Target, dynein light chain roadblock from Scleractinia: MAERATGEVKDVLKRIEDHENVVGVIIVDKDGQAIHSTLDAMETSYYIQHCSTLTAIARSTIRETDPTDDIQFFRIRTKKFEIMLAPERDYLLIVLQNIKTAGKFP

Starting antibody Fv: VH: EVQLVQSGAEVKKPGASVKVSCKASGYTFTGRSIYWVRQAPGQGLEWIGEIFIPILQTNFNEKFKSRATLTVDTSTSTAYLELSSLRSEDTAVYYCARQSIQGYWGQGTLVTVSS VL: DIQMTQSPSSLSASVGDRVTITCKASQNILDFLAWFQQKPGKAPKGLIRSADTLLSGVPSRFSGSGSGTDFTLTISSLQPEDFATYYCQQNLSVPLTFGQGTKVEIK

Predicted structure:
């Protein structure tokens, strides 16, 4: 990803990261390695581990429901924050966001 | 506003310990990491270690692993660095920091180790 | 550990000059590179993250470029407030490591 069409990908990442409520953005490759992150190494590793597992389960669930379908993205809202997960081919985009009615979580 | 406010300067003798505090405000303290960096007089920046507060997991630069301890007090939103067995070469300004889309640093704490 | 090597160690420049500082990583760090500015007696201030993305409030005369192992910080027209020490930092893996710094002095 970072080595292919990086200008366009970088522009999209900047637009996402500039949104007021975005706390962090991580891109994970097919081997589970971060190729982009706005968080520190321990934070990045933590979210990759858990979000990759959640995404695998979600994809399995959708494919069992309809084998010709696939998940495009999903959003999980907790009491403290919101995670968006968007798998794309061999990559996973993870976006951490504040809850609009909660205090800031920069 | 996100702020990291550190404790005041310390003077210690060789062999003593020092505990530097870093009080966080303006964000959810228990949801993030804090890391520590030091800078000896006239020298560059050296990463000491970090603590990921949600699960209290730590990671250290191997140079400091045997002497450094990172803790937090979630009731006061305060992180602590304790460095033991101090030597004169530990004289430095110690910073706490948080990495994010907008980096945040404490103002620094001077620790002087002299006999 | 990933070693970060900056050059030059120091430079002298005049107001209005174009200044270029380089940073080399001992292994591929993708775009996991940050630049910091530090003035005497102050904490470091972030300038650039992800190799080329300016932080909020950083003047547009600052720019970053590079990926992999070779990175550059450029100040297009040096201002009086830019005389400081500049550090690069890799943040791909622990231990996080800094370059040794580049002191930019008035000529």

The site covers a stretch of the target from Ala34 to Tyr47, flanked by helical Lys10 and Glu17, the Val22 to Gly24 segment, and a loop bearing Lys80 and Phe81. It mixes hydrophobic side chains, such as Ile35, Met42 and Tyr46, with the acids Glu17, Asp40 and Glu43.

Binder residues are marked HC (heavy chain) or LC (light chain), and numbering is sequential along each chain. All structures and binding outcomes here come from a prediction model, not from measurement. The starting Fv is the first lead.

## Variant 1

HC Y27F + HC Y104L replaces tyrosines in CDR-H1 and CDR-H3, neither in steady contact with the target. Predicted affinity falls. HC Phe27 only grazes target Asn98, and HC Leu104 finds no partner. HC Gly31 and HC Arg32 gain contacts, but HC Ser33 loses its hydrogen bond to target Asp40. One or both tyrosines may help position the loops.

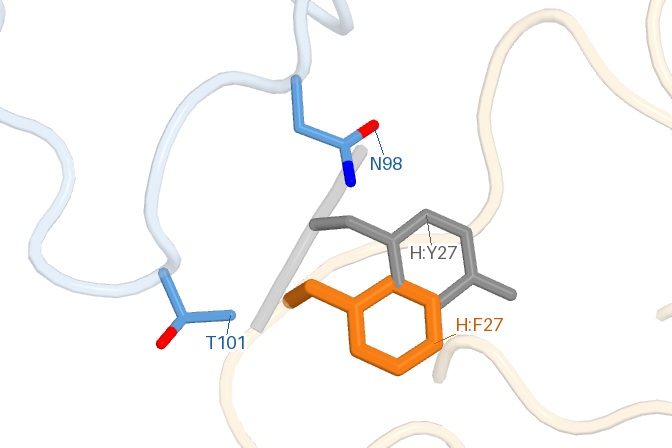
HC Y27F near target Asn98 and Thr101, with the old binder laid onto the new pose, the old side chain gray, the new one orange and target residues blue. Throughout, dashed lines are the polar contacts of just the one model drawn; the description keeps to bonds found in a majority of the models.

## Variant 2

HC T28N + LC R49W changes a threonine with no steady contact and a framework arginine that forms a salt bridge with target Glu17. Computed binding goes down. LC Trp49 lies against target Thr38 and Asp40 and hydrogen-bonds to the Ser37 backbone, while HC Asn28 brushes target Lys80. HC Ile101 gains a backbone bond to target Thr38 but leaves Glu17. The new contacts probably fail to repay the lost charge pair.

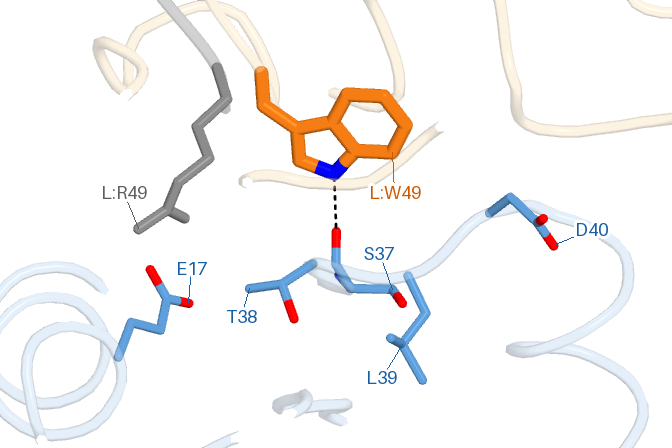
LC R49W with target Glu17 and Ser37 to Asp40.

## Variant 3

HC Y27R + HC Y104K puts positive charges in place of the two tyrosines that lack steady target contacts. Predicted binding is reduced. Neither new side chain engages the target, and HC Ser33 again loses its bond to target Asp40. Hydrophobic and charged pairs fare alike, which suggests a structural role for at least one tyrosine.

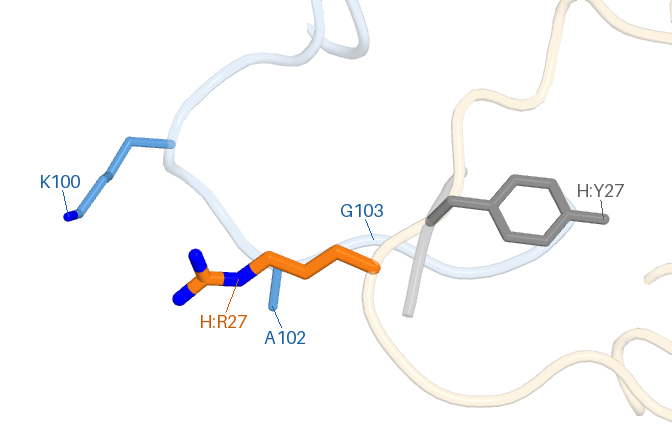
HC Y27R near target Lys100, Ala102 and Gly103, with the old binder laid onto the new pose.

## Variant 4

HC Q99S + LC D31A shortens two side chains. HC Gln99 rests on target Leu39 and Asp40 and bonds to the Leu39 backbone, while LC Asp31 pairs with target Lys10. Predicted affinity falls sharply. HC Ser99 hydrogen-bonds to target Asp40, but LC Ala31 has no steady contact, and HC Ile101 slips from target Glu17 and Val22 to Leu39. The missing salt bridge and the altered CDR-H3 packing may both contribute.

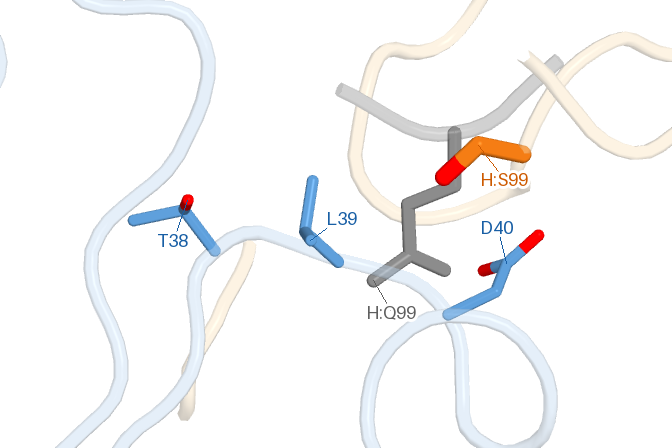
HC Q99S with target Thr38, Leu39 and Asp40.

## Variant 5

LC D31N + LC V94F neutralizes the partner of target Lys10 and enlarges a CDR-L3 valine that just reaches target Ala41. The pair is predicted to destabilize the complex. LC Phe94 settles against target Ala41 and Met42, while LC Asn31 only skims target Ile35 and His36. Asparagine keeps the size of aspartate without its charge, so the lost salt bridge is the likely cost.

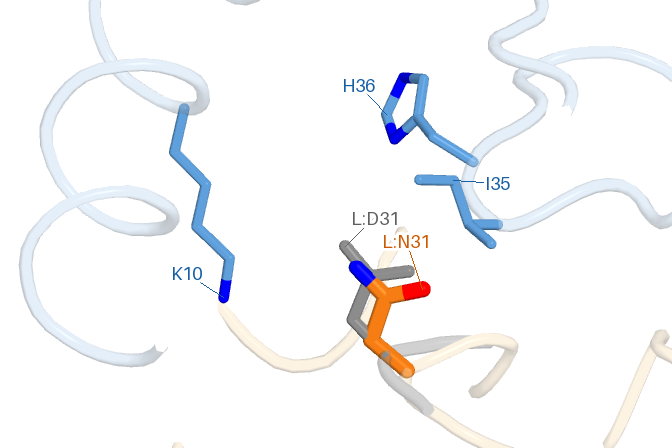
LC D31N with target Lys10, Ile35 and His36.

## Variant 6

HC R32M + LC T53Q replaces the CDR-H1 arginine paired with target Glu43 and a CDR-L2 threonine in light contact with target Lys14. Computed binding drops steeply. The model cannot place this variant reliably, so its contacts are unknown. Removing a positive charge beside an acidic helix is a plausible cause, though the mutations are not tested separately.

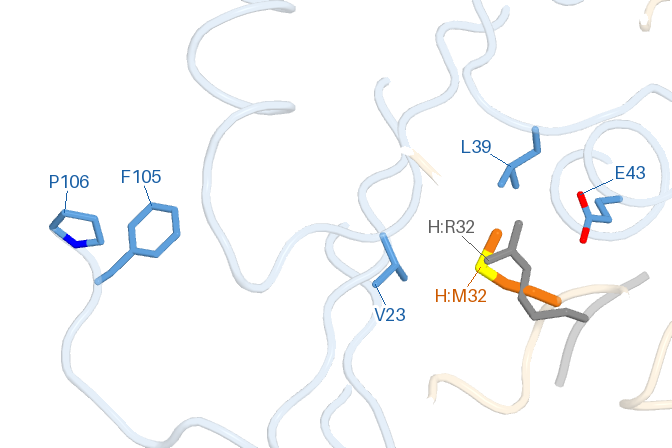
HC R32M with target Val23, Leu39 and Glu43.

## Variant 7

HC R32L + HC I101K changes the same arginine, along with the CDR-H3 isoleucine nestled among target Glu17, Val22 and Thr38. Predicted affinity decreases greatly. HC Leu32 touches target Val23 and Glu43 but cannot form a salt bridge. HC Lys101 bonds to the target backbone at Glu17, His19 and Val22, and LC Phe32 loses target Ile35. The missing arginine is again suspect, and drawing a lysine out of water may add a penalty.

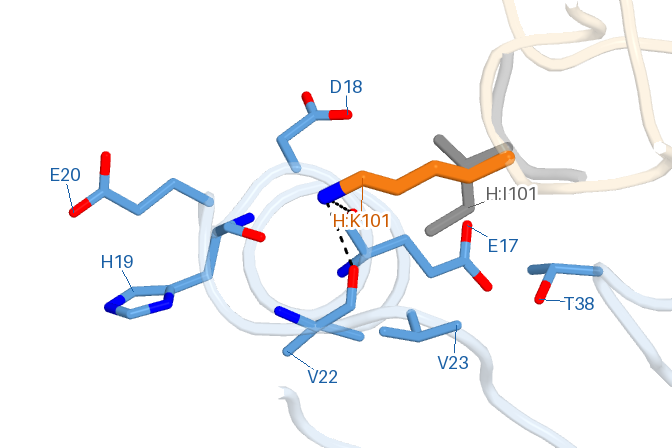
HC I101K with target Glu17, His19, Val22 and Thr38.

## Variant 8

HC G31L + LC F32L alters a glycine that grazes target Glu43 and Tyr47, and the CDR-L1 ring that spans target Ala34 to Ser37. Predicted binding is reduced. The pose shifts, with HC Leu31 meeting target Val23 and Phe81 and bonding through its backbone to Tyr47. LC Leu32 holds no steady contact. Leucine probably lacks the broad, flat face needed to cover that strand.

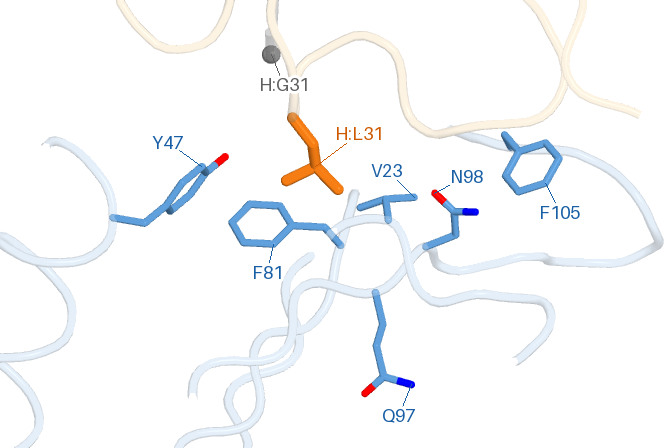
HC G31L with target Val23, Tyr47 and Phe81.

## Variant 9

HC G103P + LC N91I changes residues in CDR-H3 and CDR-L3 that have no steady target contact. Predicted affinity rises, and this variant becomes the current lead. HC Pro103 stays clear of the target, and LC Ile91 lightly touches target Ser37, Leu39 and Ala41. Elsewhere, target Lys80 gains packing from HC Thr28 and hydrogen bonds from HC Thr30. Proline may stiffen its loop and isoleucine may improve the fit, but neither can be credited alone.

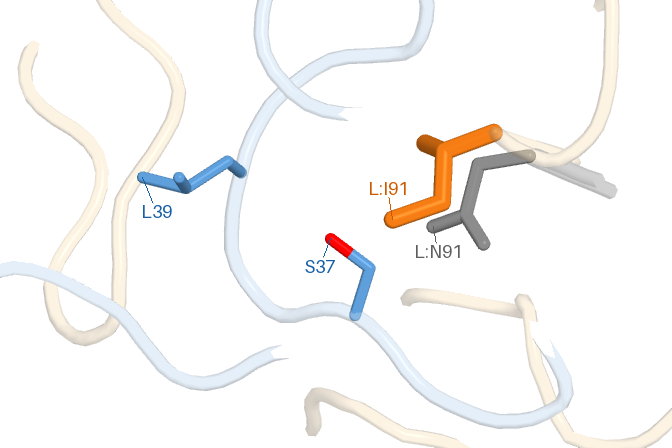
LC N91I with target Ser37 and Leu39.

## Variant 10

LC R49F + LC S50L is made on the new lead, where LC Arg49 lies against target Glu17 in a salt bridge and LC Ser50 skirts target Lys10, His36 and Thr38. Computed binding goes down by a wide margin. No dependable pose emerges. As in variant 2, a ring replaces the arginine, which likely deprives target Glu17 of its countercharge, and the leucine may add crowding.

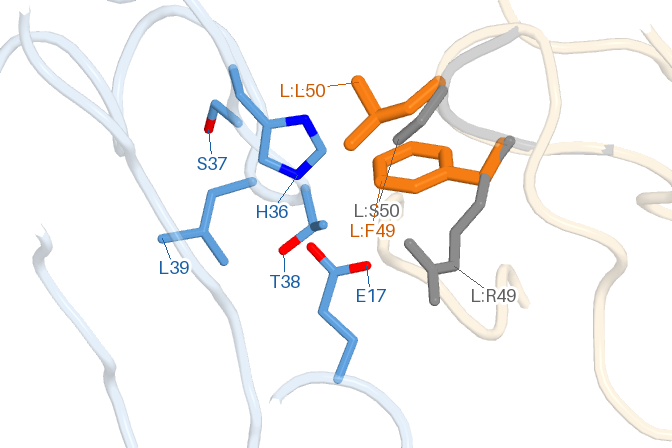
LC R49F + LC S50L laid onto the lead's pose, with target Glu17 and His36 to Leu39.

## Variant 11

HC T30N + HC S100V replaces two hydrogen-bonding residues: the threonine engages target Lys80, and the serine the backbone of target Val23. Predicted affinity decreases. HC Asn30 has no steady contact, and HC Val100 just reaches target Thr38. Neighboring binder residues also lose packing against target Val23 and Leu39. Release of the Lys80 loop or a branched side chain in CDR-H3 could be responsible.

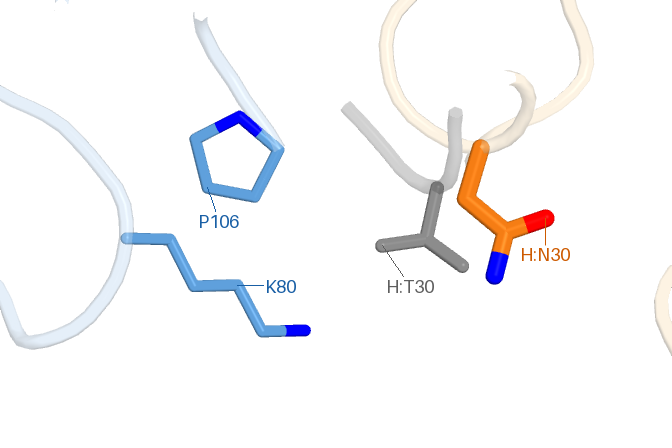
HC T30N with target Lys80 and Pro106.

## Variant 12

HC F52R + HC I101G changes the CDR-H2 ring covering target Met42, Glu43 and Tyr46, and the isoleucine now touching target Glu17, Val22 to Gly24, and Thr38. This is predicted to destabilize the complex severely. The pose is too uncertain to read. Stripping hydrophobic packing from two separate patches is the probable reason.

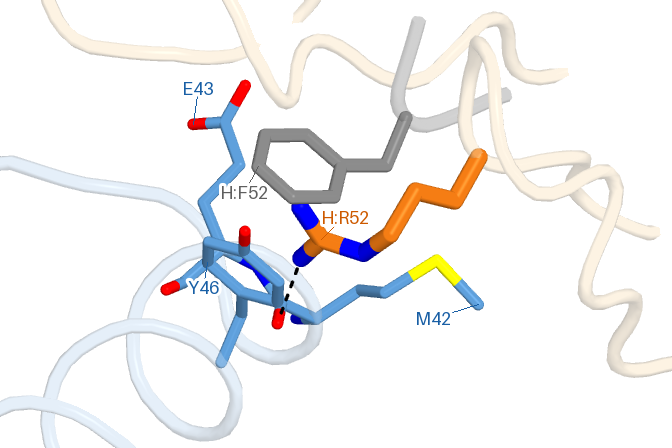
HC F52R with target Met42, Glu43 and Tyr46.

## Variant 13

HC F52L + HC S100G replaces that same ring and the serine bonded to target Val23. Predicted binding is essentially unchanged, and the current lead stays. HC Leu52 keeps target Met42 and Tyr46 covered, while HC Gly100 brushes target Thr38. Contacts with target Lys80 and the HC Ser33 bond to target Asp40 are lost, and HC Gly31 gains a backbone bond to target Tyr47. A smaller hydrophobe seems adequate at HC 52, unless the glycine masks a cost.

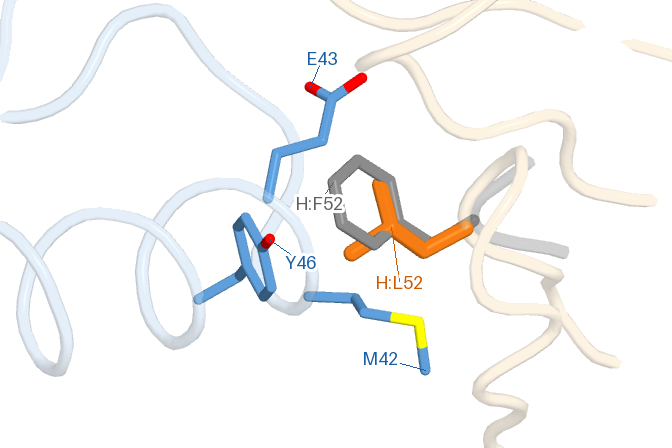
HC F52L with target Met42, Glu43 and Tyr46.

## Variant 14

HC I55E + HC S100G combines removal of that serine with a change to the CDR-H2 isoleucine resting on target Tyr46. Computed binding goes up, and both mutations join the current lead. HC Glu55 still leans on target Tyr46, presumably through its methylene groups, and HC Gly100 grazes target Thr38. HC Thr30 loses its side-chain bond to target Lys80, and HC Gln99 its packing against target Leu39. These contacts do not explain the gain, and neither mutation is tested alone.

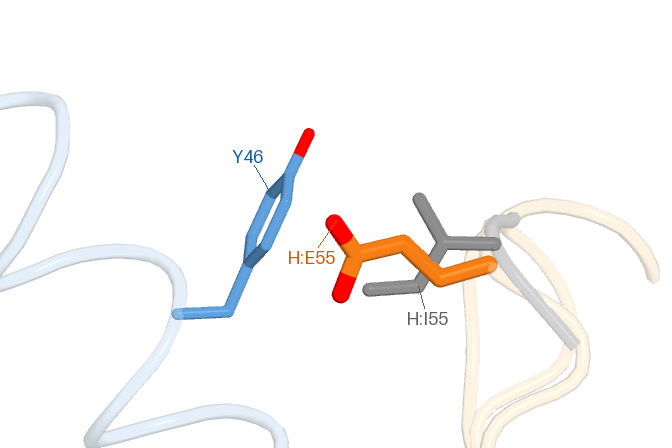
HC I55E with target Tyr46.

## Variant 15

HC T58K + LC F32T changes a threonine at the edge of target Met42 and the ring over target Ala34 to Ser37. Predicted affinity falls. HC Lys58 remains marginal, LC Thr32 has no steady contact, and HC Ile101 loses target Val23. As in variant 8, uncovering the strand is the likely cost.

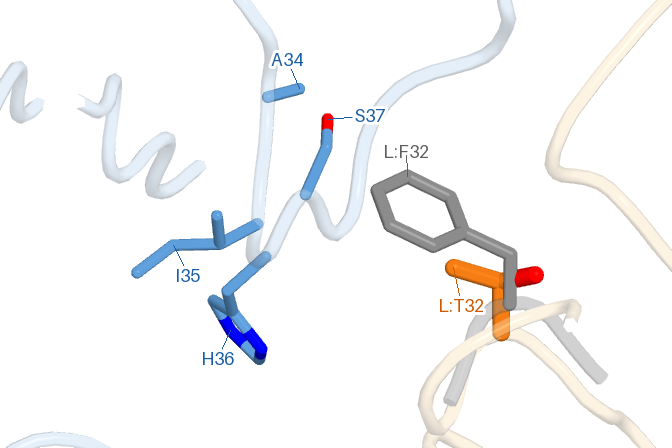
LC F32T with target Ala34 to Ser37.

## Resulting design

The best design is variant 14, which carries HC I55E + HC S100G + HC G103P + LC N91I. Its predicted binding is greatly improved over the start, and its interface is modelled with confidence.

Final sequence: VH: EVQLVQSGAEVKKPGASVKVSCKASGYTFTGRSIYWVRQAPGQGLEWIGEIFIPELQTNFNEKFKSRATLTVDTSTSTAYLELSSLRSEDTAVYYCARQGIQPYWGQGTLVTVSS VL: DIQMTQSPSSLSASVGDRVTITCKASQNILDFLAWFQQKPGKAPKGLIRSADTLLSGVPSRFSGSGSGTDFTLTISSLQPEDFATYYCQQILSVPLTFGQGTKVEIK

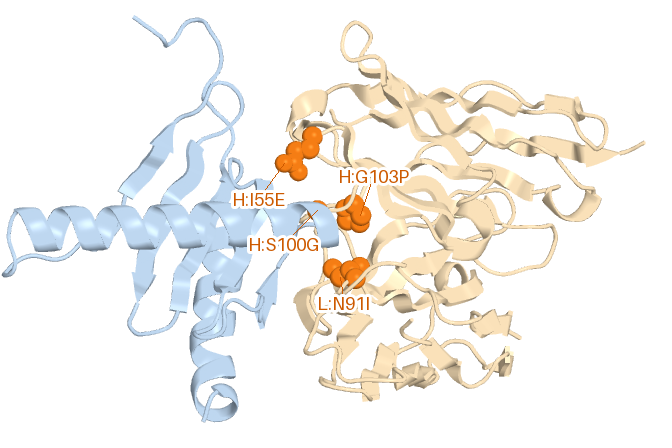
The final complex, with the target pale blue, the binder pale orange and side chains that differ from the start as orange spheres.

## What the target wants

The predictions favor matched charges around hydrophobic contacts, though paired mutations make each position's role an inference. The charge pairs are HC Arg32 with target Glu43, LC Arg49 with target Glu17, and LC Asp31 and LC Asp52 with target Lys10.

For packing, they favor an aromatic ring at LC 32 over target Ala34 to Ser37, an aliphatic side chain at HC 101 against target Val22, Val23 and Thr38, and phenylalanine or leucine at HC 52 on target Met42 and Tyr46. Threonines at HC 28 and HC 30 hold the target's Lys80 loop.

The predicted gains come from supporting positions: proline at HC 103 with isoleucine at LC 91, and glutamate at HC 55 with glycine at HC 100. The predictions argue against trading salt bridges for bulk, shrinking LC Phe32, putting lysine or glycine at HC 101, or replacing HC Tyr27 and HC Tyr104 together.